User: The target is a bacterial DUF2695 domain-containing protein.

Target sequence: MPLSRELFFDLFDFLDVELEYQACQDDFLLTRTFLEEHNVDVETVRDFLEANGAYCDCEVLFNVAERFEE

Starting minibinder: GPSSRNKLQVMVYVKEGEEVEDIEFKLRRRGRTRTVTFKEFLEVVEGDPKMPIIINFQREGESIKQYRSVEDFLKALLQ

Structure prediction before any mutation:
């Protein structure tokens, strides 16, 4: 995994809030914003996100987060 | 936390020519995601009509549009 499990859950919580507040722009804008705050380049995570069905912030929240559910 | 609030976030992607009964509705609530049918989606929203809802709707080849009203979403979906 390109991030810790804890950091992924923090990302999902961030997106949960932000997507209520800002519409998805069909890109990784919010995910990049979060990762940059944590000193992570989105390019180190992109392949993992795409492999898990995400090409935008909505899909990170709905498709990638689903892979972490119990 | 923010993800534990009683709200429903929905992601709906409609392929060109797809029938309503075949559309997958992804629902996310309290940190859990599940895929349901249109009928099941309606049952969820009708069962808690005061629950805040955010619907992210995209037809194939179009930009994502966000709805905060089930009525407005249904007009867009069923037009």

Expert: Every structure and outcome here comes from computation, not from measured binding.

User: The first candidate changes binder I to L at position 64, a loop residue resting against target C24 and D26. What does that do to predicted binding?

Expert: It leaves predicted binding about the same, so the starting design remains the baseline. L64 touches target C24 and C58, while binder Q58 gains a hydrogen bond to target D26. The similar side chains seem to trade comparable contacts.

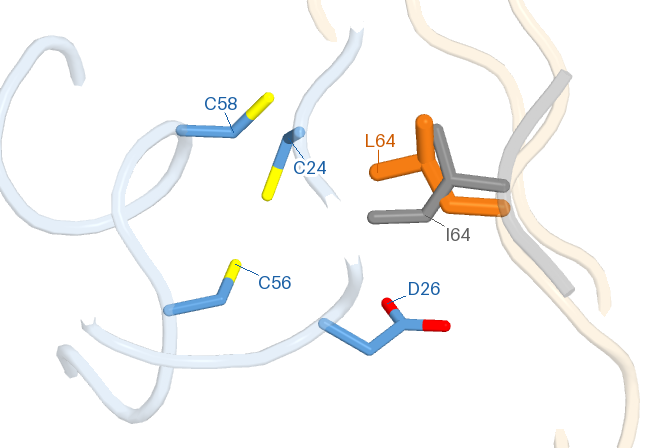
I to L at position 64 near target C24, D26 and C58, with the old side chain gray, the new one orange and target residues blue. Here and below, any dashes link polar atoms that lie close in one sampled model; the text goes by what most predictions agree on, which may be fewer bonds.

User: Binder K26, on strand 2, lies against target F62, hydrogen-bonds to N63 and forms a salt bridge with E66. Summarise the predicted consequence of K to S at position 26.

Expert: Greatly reduced predicted binding, with no reliable placement on the target. Serine probably lacks both the length to cover F62 and the charge to pair with E66.

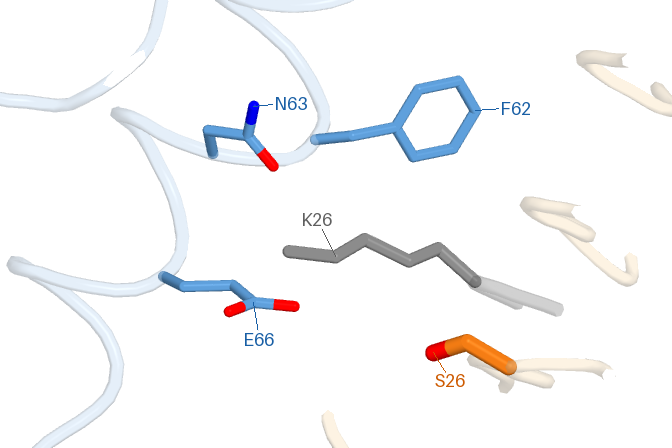
K to S at position 26, with target F62, N63 and E66.

User: Binder loop residue R5 makes a salt bridge with target E20. Is R to W at position 5 expected to bind more strongly than the baseline, or more weakly?

Expert: More weakly, in the prediction. W5 finds no lasting contact, and binder P2, S3 and K7 lose interactions with target V17, D13 and D16, respectively. Losing the charge pair may loosen this whole segment.

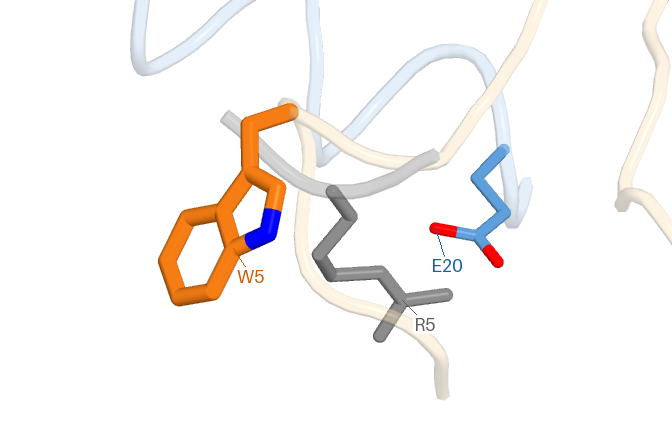
R to W at position 5, with target E20.

User: Now take R to Q at position 5, I to L at position 54 and I to L at position 64. Binder R5 pairs with target E20, I54 leans on E20, and I64 meets C24 and D26. What happens?

Expert: Predicted binding is severely impaired, and the pose is uncertain. L64 is tolerated alone, which points toward the other mutations or the combination.

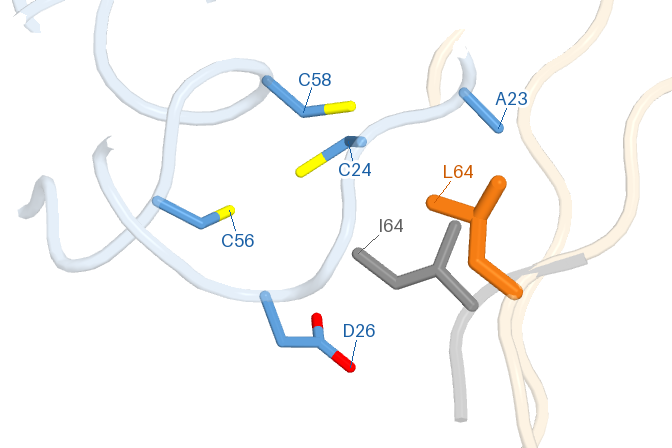
I to L at position 64, with target C24, D26 and C58.

User: What is the consequence of I to S at position 54 alone, the strand 4 residue against target E20?

Expert: Sharply reduced predicted binding, without a dependable pose. Isoleucine likely supplies bulk against E20 and supports the binder's strand, and small, polar serine does both poorly.

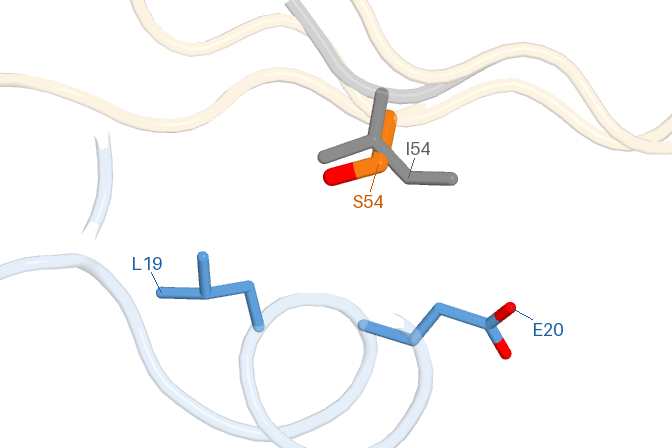
I to S at position 54, with target L19 and E20.

User: Binder T33, on strand 3, touches target E66 and hydrogen-bonds to E69 through both backbone and side chain. Is T to I at position 33 stronger or weaker?

Expert: It is a stronger predicted binder and becomes the baseline. I33 keeps the backbone bond and nestles against target F62, A65 and E66. Binder R28 loses its salt bridge to target E69 but gains a hydrogen bond to the L61 backbone. The added hydrophobic contact probably outweighs the lost polar ones.

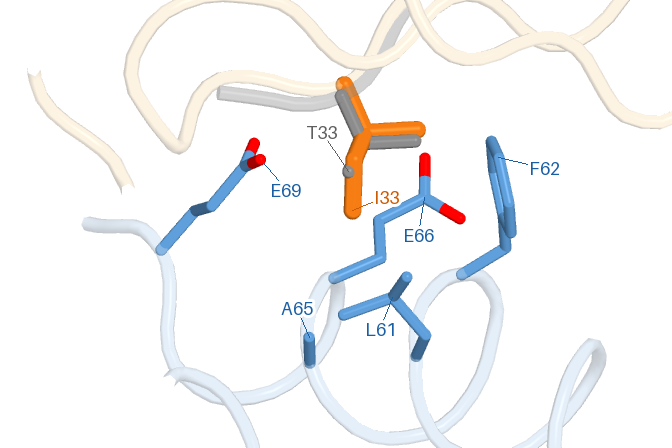
T to I at position 33, with target F62, A65, E66 and E69.

User: Consider Q to Y at position 9, M to Y at position 11 and R to A at position 28. Binder Q9 hydrogen-bonds to the target D16 backbone, and M11 covers C58, E59 and F62. Binder R28 pairs with D16, bonds to the L61 backbone and touches L61 and F62. What do these do?

Expert: They badly impair predicted binding, leaving no trustworthy pose. The tyrosines may crowd the interface while alanine removes a charge pair, but their effects cannot be separated.

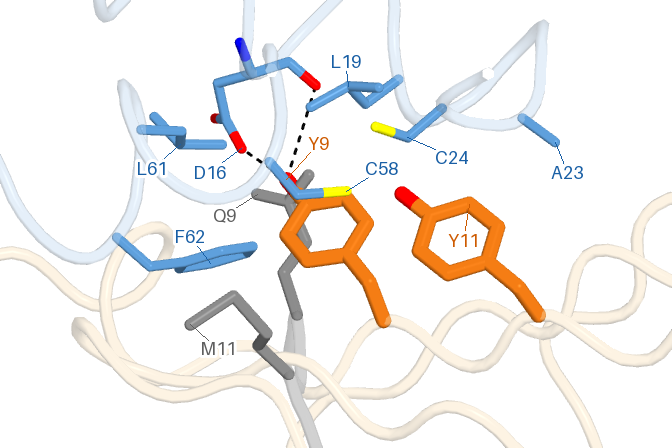
Q to Y at position 9 and M to Y at position 11, with target D16, C58 and F62.

User: Binder Q66, on strand 5, touches target A23 and hydrogen-bonds to the L19 backbone. Summarise the effect of Q to E at position 66.

Expert: Enhanced predicted binding, making this the baseline. Binder E66 keeps the A23 contact and loses the hydrogen bond. The contacts do not explain the gain.

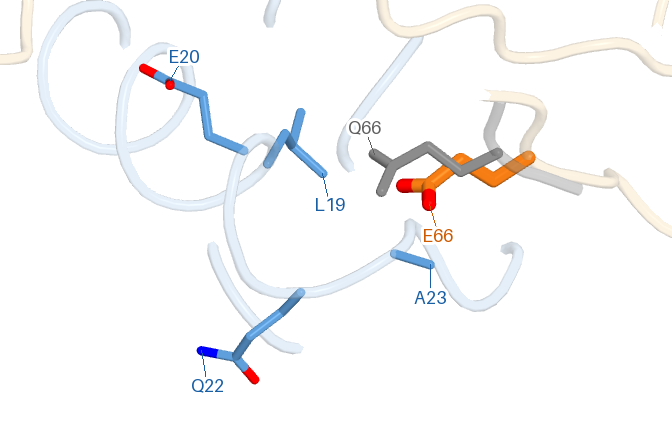
Q to E at position 66, with target L19 and A23.

User: Binder loop residue K7 forms salt bridges with target D16 and E20, leans on E20 and bonds to the D16 backbone. Does K to R at position 7 give a stronger or weaker binder?

Expert: A far weaker one in the prediction, with no settled pose. The charge is preserved, so arginine's larger head may fit poorly in this particular design.

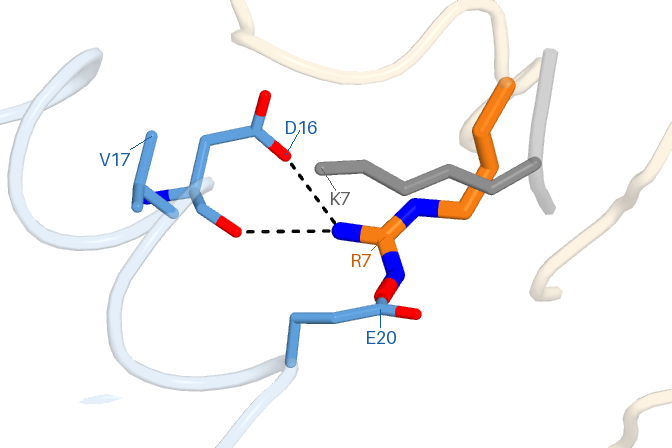
K to R at position 7, with target D16 and E20.

User: Explain what M to L at position 11 does, where the binder's strand 1 meets target C58, E59 and F62.

Expert: It greatly impairs predicted binding, and no convincing complex emerges. Shorter, branched leucine may cover this patch less fully, with nothing here to compensate.

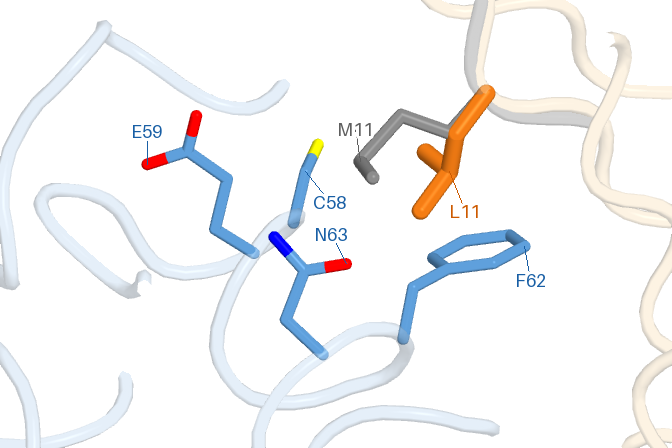
M to L at position 11, laid onto the baseline's pose, with target C58, E59 and F62.

User: Next come G to M at position 31, I to V at position 33 and S to Q at position 63. Binder G31 grazes target E69, I33 contacts F62, A65, E66 and E69, and binder S63 has no consistent partner. What is the consequence?

Expert: Much reduced predicted binding, with an unreliable pose. Valine may give up useful hydrophobic contact, but either loop mutation could also be responsible.

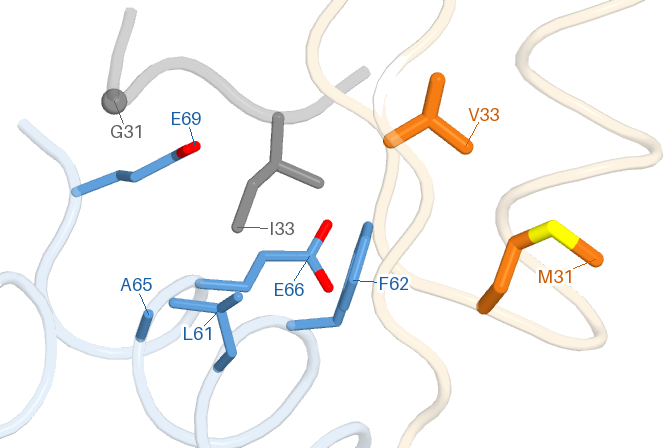
I to V at position 33 and G to M at position 31, laid onto the baseline's pose, with target F62, A65 and E69.

User: Is M to F at position 11, again facing target C58, E59 and F62, stronger or weaker?

Expert: Far weaker, as modelled, with no clear docking position. Since leucine alone also fares poorly, side-chain shape seems to matter beyond hydrophobicity.

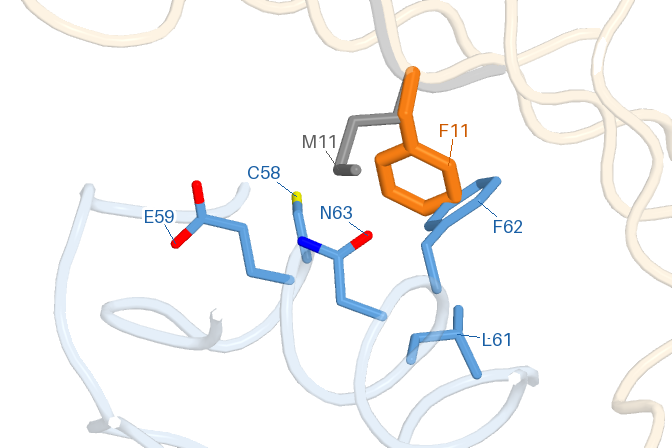
M to F at position 11, laid onto the baseline's pose, with target C58, E59 and F62.

User: Take K to A at position 7, K to E at position 26 and R to P at position 68. Binder K7 pairs with target D16 and E20, K26 engages F62, N63 and E66, and R68 hydrogen-bonds to the E20 backbone. What do they do together?

Expert: They severely impair predicted binding and leave the pose unresolved. All remove positive charge facing an acidic surface, a plausible cause, though none is isolated.

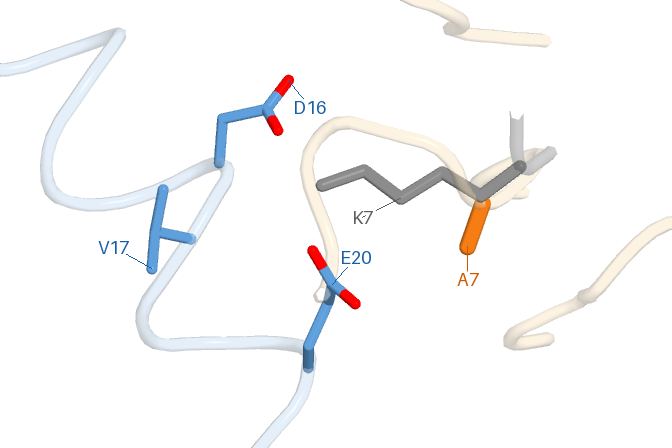
K to A at position 7, laid onto the baseline's pose, with target D16 and E20.

User: Summarise the effect of I to R at position 33, which sits against target F62, A65 and E66 and bonds to E69 through its backbone.

Expert: Greatly reduced predicted binding, without a credible pose. Despite the nearby acids, this spot seems to suit a compact, branched side chain over a long, charged one.

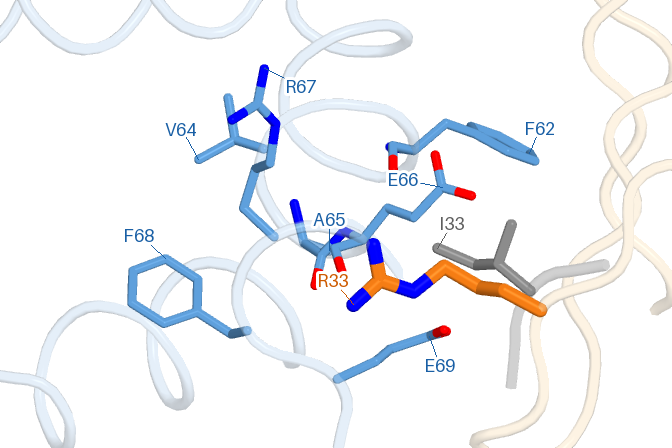
I to R at position 33, laid onto the baseline's pose, with target F62, A65, E66 and E69.

User: Binder loop residue R68 hydrogen-bonds to the target E20 backbone. Is R to M at position 68 stronger or weaker?

Expert: Much weaker in the prediction, and its placement is uncertain. Methionine's side chain offers neither a hydrogen-bond donor nor a positive charge, which likely matters here.

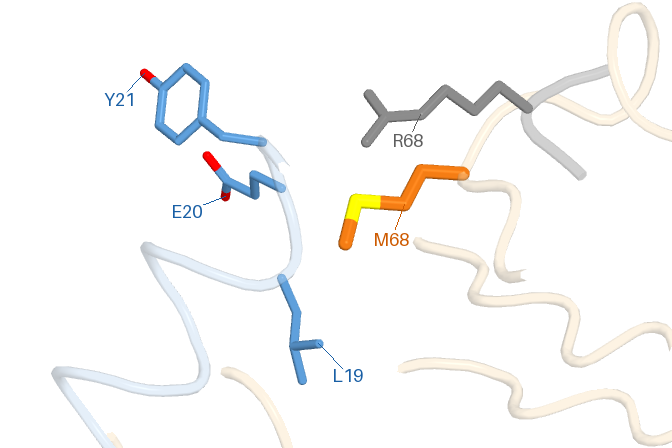
R to M at position 68, with target L19, E20 and Y21.

User: Now combine K to R at position 7, M to L at position 11 and Q to R at position 58. Binder K7 pairs with target D16 and E20, M11 covers C58, E59 and F62, and binder Q58 only brushes D26. What happens?

Expert: Predicted binding is enhanced, and this becomes the baseline. R7 keeps lysine's contacts, L11 touches target E59 and F62 but not C58, and R58 forms salt bridges with target D26 and E59. Binder R28 adds packing with target D16 and loses its L61 hydrogen bond. R7 and L11 each fare badly alone, so the new salt bridges may compensate, but R58 is never tested by itself.

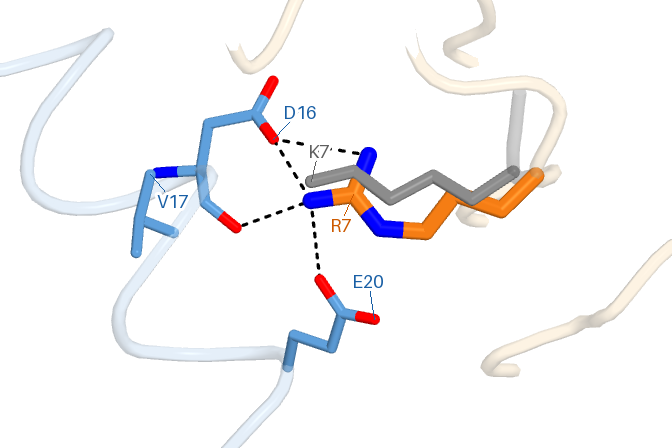
K to R at position 7, with target D16 and E20.

User: Summarise the effect of R to K at position 5, L to Y at position 11 and K to H at position 26. Binder R5 now just skims target E20, L11 meets E59 and F62, and K26 engages F62, N63 and E66.

Expert: Sharply reduced predicted binding. K5 has no stable contact, while Y11 touches target C58, E59 and F62 and hydrogen-bonds to E59. H26 hardly reaches target E66, and binder I33 loses A65, E66 and E69. Weakened contact along that target helix probably outweighs tyrosine's gains, though no single mutation can be blamed.

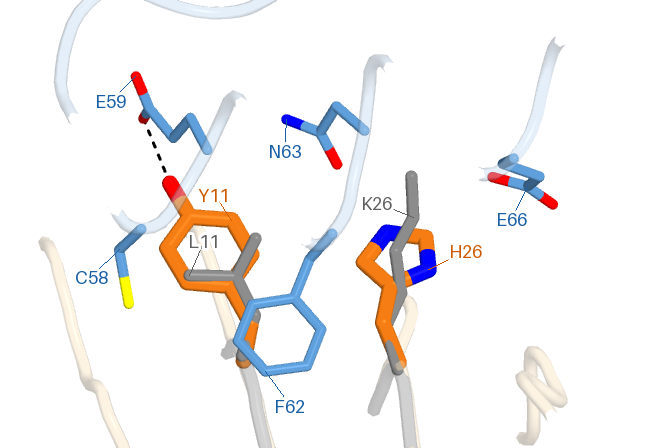
L to Y at position 11 and K to H at position 26, with target E59, F62, N63 and E66.

User: Which design is best overall?

Expert: The baseline carrying R7, L11, I33, R58 and E66. It is predicted to bind far better than the start, with a confidently modelled interface.

Final sequence: GPSSRNRLQVLVYVKEGEEVEDIEFKLRRRGRIRTVTFKEFLEVVEGDPKMPIIINFRREGESIKEYRSVEDFLKALLQ

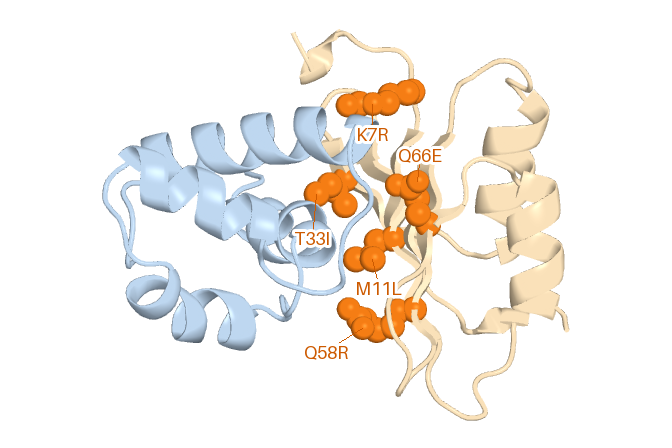
The final complex, with the target pale blue, the binder pale orange and side chains that differ from the start as orange spheres.

User: What does this target want from a binder?

Expert: The predictions favor positive side chains reaching its acids, around a hydrophobic contact at target F62. Binder R7 and R28 engage target D16, with R7 also reaching E20. Binder K26 pairs with target E66, R58 pairs with target D26 and E59, and R68 bonds to the target E20 backbone.

Around target F62, they favor isoleucine at binder position 33 and methionine at 11, or leucine when R7 and R58 accompany it. Binder I54 supplies bulk against target E20, position 64 accepts isoleucine or leucine, and position 66 prefers glutamate to glutamine for unclear reasons.

They disfavor serine at binder positions 26 and 54, tryptophan at 5, phenylalanine at 11, arginine at 33 and methionine at 68. Even conservative mutations depend on their neighbors, so combinations need their own predictions.